# Antibody substitutions against sulfur carrier protein ThiS

The target is sulfur carrier protein ThiS from the PVC group: MTRKGMDEMKLTVNGEEHDHQGDGSIDALLEELGAKKEHTALMLNGTVIPSEDWNATTLKENDEIEMLVFVGGG

The starting antibody Fv, numbered sequentially along its heavy (H:) and light (L:) chains, is: VH: QVQLVQSGAEVKKPGSSVKVSCKASGYTFTDSDIHWVRQAPGQGLEWMGIILASDGEAYYNQRFKGRVTITADESTSTAYMELSSLRSEDTAVYYCARWSMETFSLDYWGQGTLVTVSS VL: DIVMTQTPLSLSVTPGQPASISCRSSQSIPEIVGMILLHWYLQKPGQSPQLLIYKASNRFSGVPDRFSGSGSGTDFTLKISRVEAEDVGVYYCMQTDSAPYTFGQGTKLEIK

All structures and binding effects here are computed predictions that experiments would have to confirm.

## Mutant 1

Q: The starting template has no reliably modelled pose, so the contacts of L:Asp97 in CDR-L3 are unknown. What does L:p.Asp97Ile do?

A: Predicted binding improves, and this mutant becomes the template. L:Ile97 rests against target Leu68, a hydrophobic partner that probably suits isoleucine better than a carboxylate.

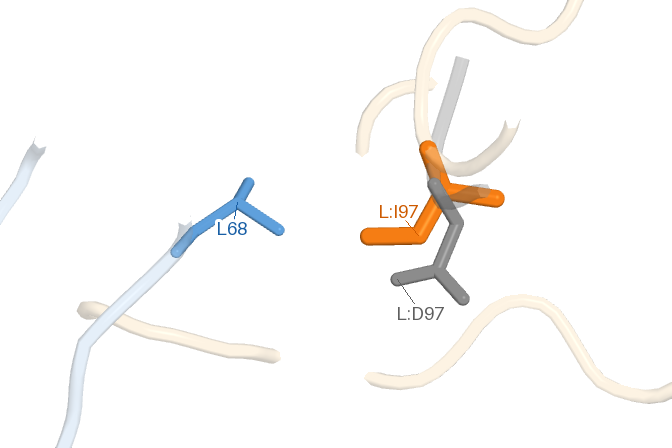
L:p.Asp97Ile beside target Leu68, with the old side chain gray, the new one orange and the target blue. Here and below, any dashes link polar atoms that lie close in one sampled model; a bond that most other predictions lack is treated as absent in the text.

## Mutant 2

Q: H:Trp99 in CDR-H3 lies against target Phe70, and L:Gly34 in CDR-L1 grazes target Met43. How does H:p.Trp99Pro with L:p.Gly34Ser fare?

A: Predicted binding is essentially unchanged, so the template stays. Proline makes no lasting contact, while serine brushes target Met43 and Val48. H:Phe104 and L:Ile32 gain packing against target Leu68, perhaps offsetting losses at Phe70.

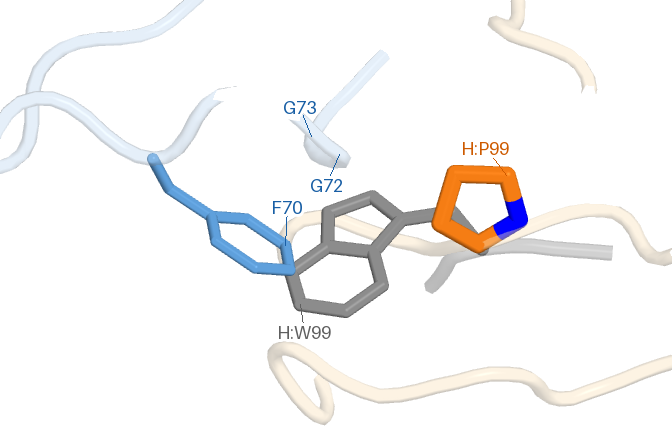
H:p.Trp99Pro with target Phe70, Gly72 and Gly73.

## Mutant 3

Q: H:Leu52 in CDR-H2 touches target His39 and Gly72, and H:Phe104 in CDR-H3 touches target Ala41 and Phe70. What follows from H:p.Leu52Asp with H:p.Phe104Thr?

A: The modelled interaction gets stronger, and both substitutions are kept. Aspartate forms a salt bridge with target Lys36, threonine retains the Phe70 contact, and H:Asp33, H:Tyr59 and L:Met35 gain interactions. Charge pairing is a plausible cause, though neither substitution is tested alone.

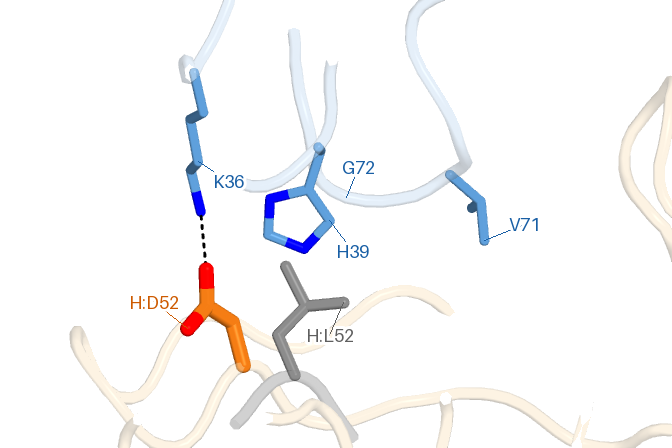
H:p.Leu52Asp with target Lys36, His39, Val71 and Gly72.

## Mutant 4

Q: L:Tyr101 in CDR-L3 sits against target Val71 and hydrogen-bonds to its backbone. What is the effect of L:p.Tyr101Ala?

A: By the model, this mutant is far less likely to bind. Alanine loses both interactions, probably because it is short and lacks a hydroxyl, and H:Tyr59 also loses touch with target Val71.

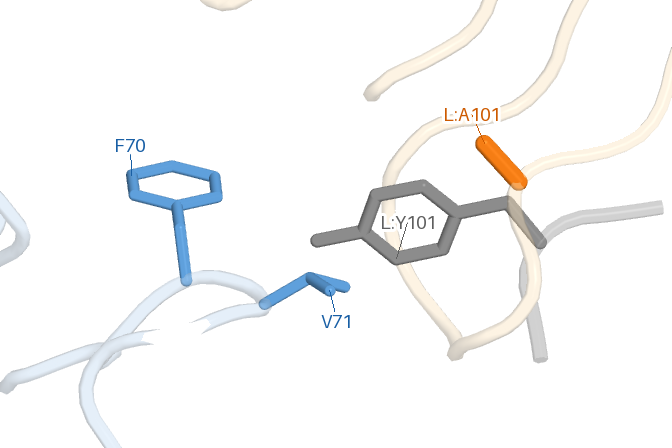
L:p.Tyr101Ala with target Phe70 and Val71.

## Mutant 5

Q: L:Gly34 only skims target Met43. What happens with L:p.Gly34Ala?

A: The substitution is predicted to boost binding and joins the template. Alanine merely brushes target Met43 and Val48, but neighboring L:Val33 now packs against Val48. Being less flexible than glycine, alanine may steady the loop.

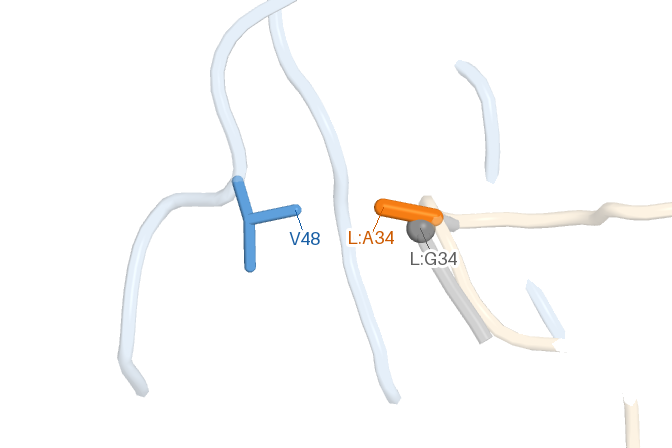
L:p.Gly34Ala with target Val48.

## Mutant 6

Q: H:Tyr59 in CDR-H2 and L:Tyr101 lie against target Gly72 and Val71 respectively, each hydrogen-bonding to the backbone. How does H:p.Tyr59Gln with L:p.Tyr101Val compare?

A: Predicted binding is reduced. Glutamine keeps only the hydrogen bond and valine only the packing, while H:Met101 parts from target His39. The missing bond to Val71 may matter most, although the pair does not isolate it.

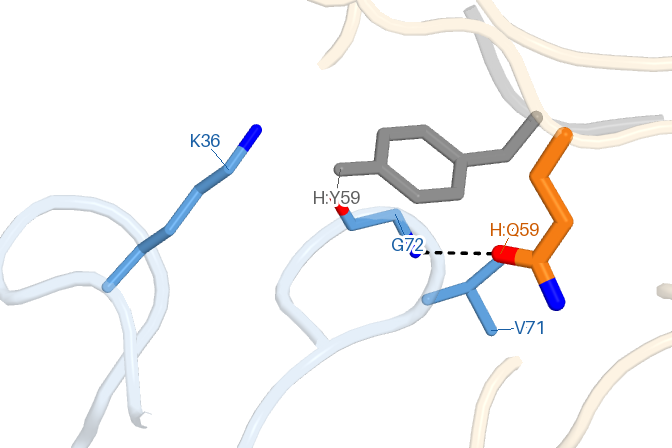
H:p.Tyr59Gln with target Lys36, Val71 and Gly72.

## Mutant 7

Q: H:Met101 in CDR-H3 contacts target His39 and Phe70. What does H:p.Met101Tyr do?

A: It is expected to hurt. Tyrosine keeps both contacts and adds a hydrogen bond to His39, but L:Ile32 loses target Leu68 and L:Met35 loses target Phe70. The rigid ring may disturb packing that flexible methionine allows.

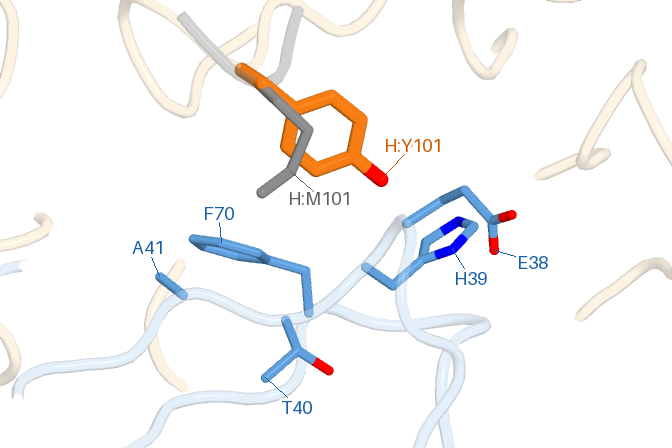
H:p.Met101Tyr with target Glu38, His39, Thr40, Ala41 and Phe70.

## Mutant 8

Q: H:Ala53 in CDR-H2 has no consistent target contact. What comes of H:p.Ala53Pro?

A: The modelled interaction stays about the same, and the template is retained. Proline does not engage the target either, which probably explains the tolerance.

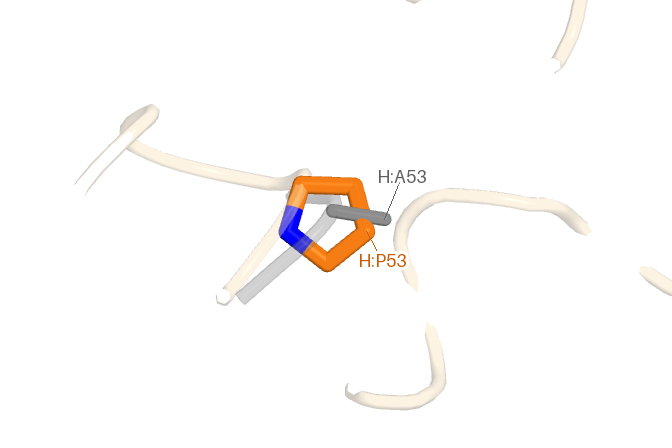
H:p.Ala53Pro, with no target residue near enough to draw.

## Mutant 9

Q: H:Asp52 forms a salt bridge with target Lys36, and L:Tyr101 holds target Val71. What happens with H:p.Asp52Trp and L:p.Tyr101Ile?

A: Together they are predicted to diminish binding. Tryptophan spreads over target Lys36, His39, Gly72 and Gly73, and isoleucine still meets Val71. The added packing apparently cannot replace the lost salt bridge and backbone hydrogen bond.

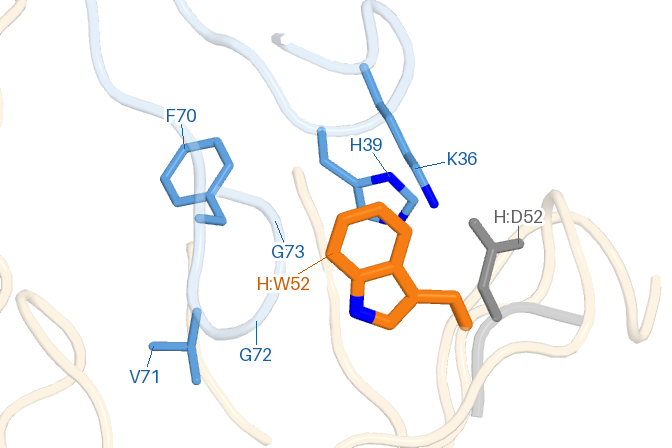
H:p.Asp52Trp with target Lys36, His39 and Phe70 through Gly73.

## Mutant 10

Q: H:Trp99 touches target Phe70, and L:Ile32 in CDR-L1 touches target Glu66 and Leu68. How does H:p.Trp99Phe with L:p.Ile32Leu fare?

A: The modelled interaction gets weaker. Phenylalanine keeps Phe70, but leucine reaches only Leu68, which L:Ile97 no longer contacts. Altered side-chain shape may loosen this patch, though either substitution could be responsible.

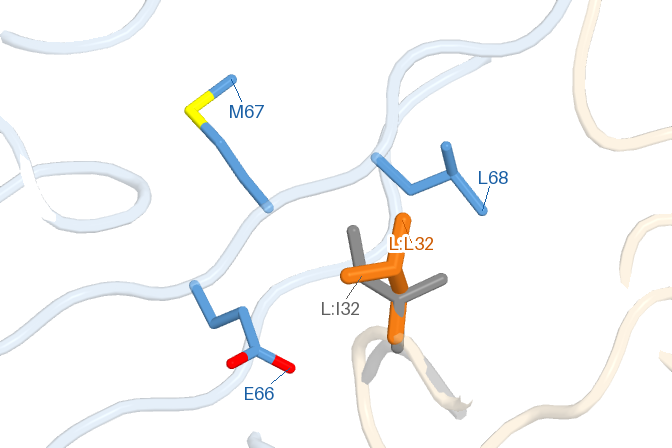
L:p.Ile32Leu with target Glu66, Met67 and Leu68.

## Mutant 11

Q: H:Trp99 rests against target Phe70. What is the effect of H:p.Trp99Tyr?

A: Predicted binding is sharply reduced. Tyrosine still meets Phe70, but H:Tyr59 loses its hydrogen bond to target Gly72, and L:Ile32 loses target Leu68. The interface may shift, although the contacts do not explain so large a drop when the proline in mutant 2 is tolerated.

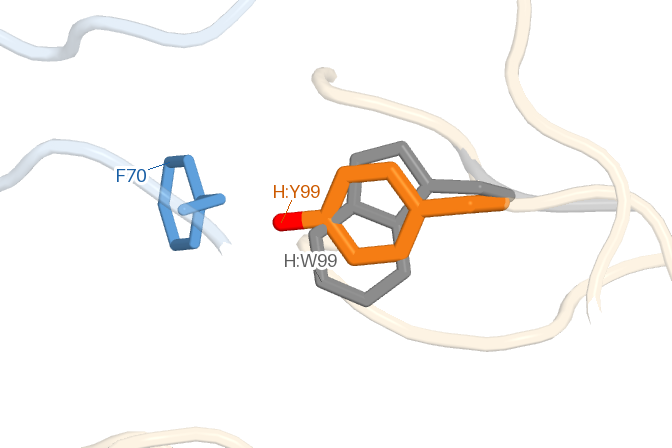
H:p.Trp99Tyr with target Phe70.

## Mutant 12

Q: H:Tyr59 lies against target Gly72 and hydrogen-bonds to its backbone. What does H:p.Tyr59Ala do?

A: By the model, the mutant is about as likely to bind, and the template stands. Alanine gives up both interactions and only grazes target Val71, suggesting that this tyrosine contributes little overall.

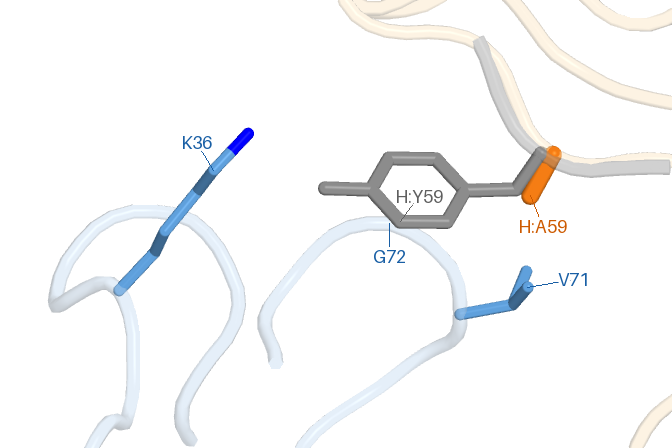
H:p.Tyr59Ala with target Lys36, Val71 and Gly72.

## Mutant 13

Q: H:Asp55 in CDR-H2 forms a salt bridge with target Lys36, and H:Trp99 contacts target Phe70. What follows from H:p.Asp55Trp with H:p.Trp99Leu?

A: The pair is expected to hurt greatly. No dependable pose emerges, so new contacts cannot be assigned. Removing a charge pair while reshaping the Phe70 contact may be too disruptive.

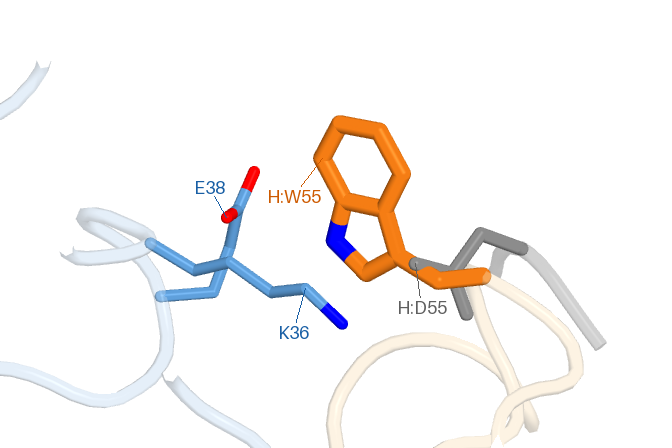
H:p.Asp55Trp with target Lys36 and Glu38.

## Mutant 14

Q: L:Ile97 sits against target Leu68. How does L:p.Ile97Leu compare?

A: Predicted binding holds level, so the template keeps isoleucine. Leucine only brushes Leu68, and L:Val33 loses target Val48. Hydrophobic character may matter more here than exact fit.

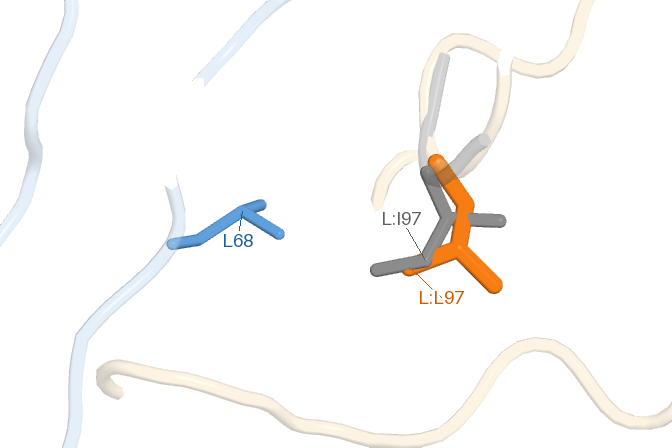
L:p.Ile97Leu with target Leu68.

## Mutant 15

Q: In CDR-L1, L:Ile32 contacts target Glu66 and Leu68, and L:Leu37 contacts target Phe70. What happens with L:p.Ile32Leu and L:p.Leu37Ile?

A: The model makes this mutant less likely to bind. L:Ile37 adds target Leu68, but L:Leu32 misses Glu66, L:Met35 leaves Phe70, and H:Tyr59 loses its hydrogen bond. As in mutant 10, the branching of L:Ile32 may matter, though it is never changed alone.

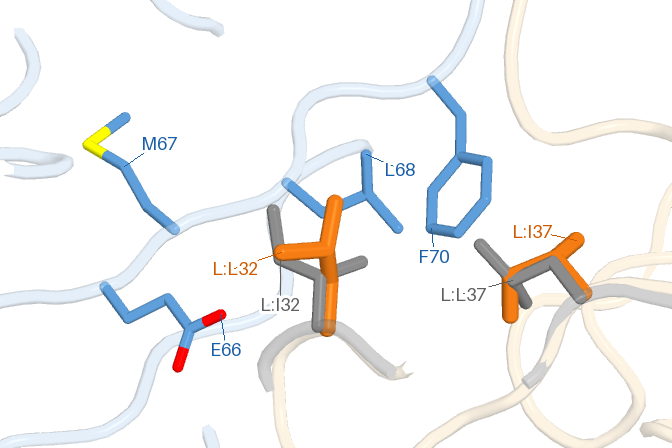
L:p.Ile32Leu and L:p.Leu37Ile with target Glu66, Met67, Leu68 and Phe70.

## Mutant 16

Q: L:Met35 in CDR-L1 touches target Phe70, and L:Tyr101 packs and hydrogen-bonds at target Val71. What comes of L:p.Met35Asp with L:p.Tyr101Thr?

A: The modelled interaction gets much weaker, and the pose becomes uncertain. A charge beside the Phe70 ring and the loss of tyrosine's reach could both contribute.

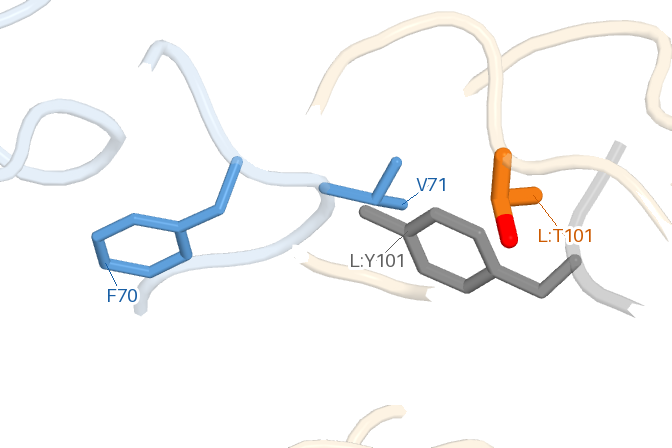
L:p.Tyr101Thr with target Phe70 and Val71.

## What the predictions favor

The best design is mutant 5, which carries L:p.Asp97Ile, H:p.Leu52Asp, H:p.Phe104Thr and L:p.Gly34Ala. By the model, it is far more likely to bind than the start, and its interface is confidently predicted.

Its sequence is: VH: QVQLVQSGAEVKKPGSSVKVSCKASGYTFTDSDIHWVRQAPGQGLEWMGIIDASDGEAYYNQRFKGRVTITADESTSTAYMELSSLRSEDTAVYYCARWSMETTSLDYWGQGTLVTVSS VL: DIVMTQTPLSLSVTPGQPASISCRSSQSIPEIVAMILLHWYLQKPGQSPQLLIYKASNRFSGVPDRFSGSGSGTDFTLKISRVEAEDVGVYYCMQTISAPYTFGQGTKLEIK

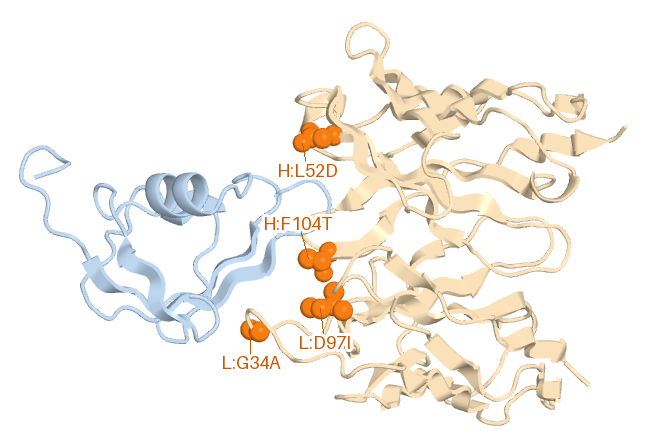
The final complex, with the target pale blue, the binder pale orange and side chains that differ from the start as orange spheres.

The predictions favor a largely hydrophobic cover for target Leu68, Phe70 and Val71. L:Ile32 and L:Ile97 meet Leu68, while H:Trp99, H:Met101, H:Thr104, L:Met35 and L:Leu37 surround Phe70. Val71 is best served by L:Tyr101, which supplies both packing and a backbone hydrogen bond. Nearby, L:Val33 lies across the target's strands, apparently helped by alanine at L:34.

On the polar side, the model favors acidic partners: H:Asp52, H:Asp55 and H:Glu57 pair with target Lys36, and H:Asp33 hydrogen-bonds to target His39.

H:53 and H:59 appear tolerant, and L:97 accepts leucine. The predictions argue against shrinking L:Tyr101 or placing tyrosine at H:99 or H:101. Paired substitutions also caution, less firmly, against leucine at L:32, aspartate at L:35 and bulky aromatics in place of the acids around target Lys36.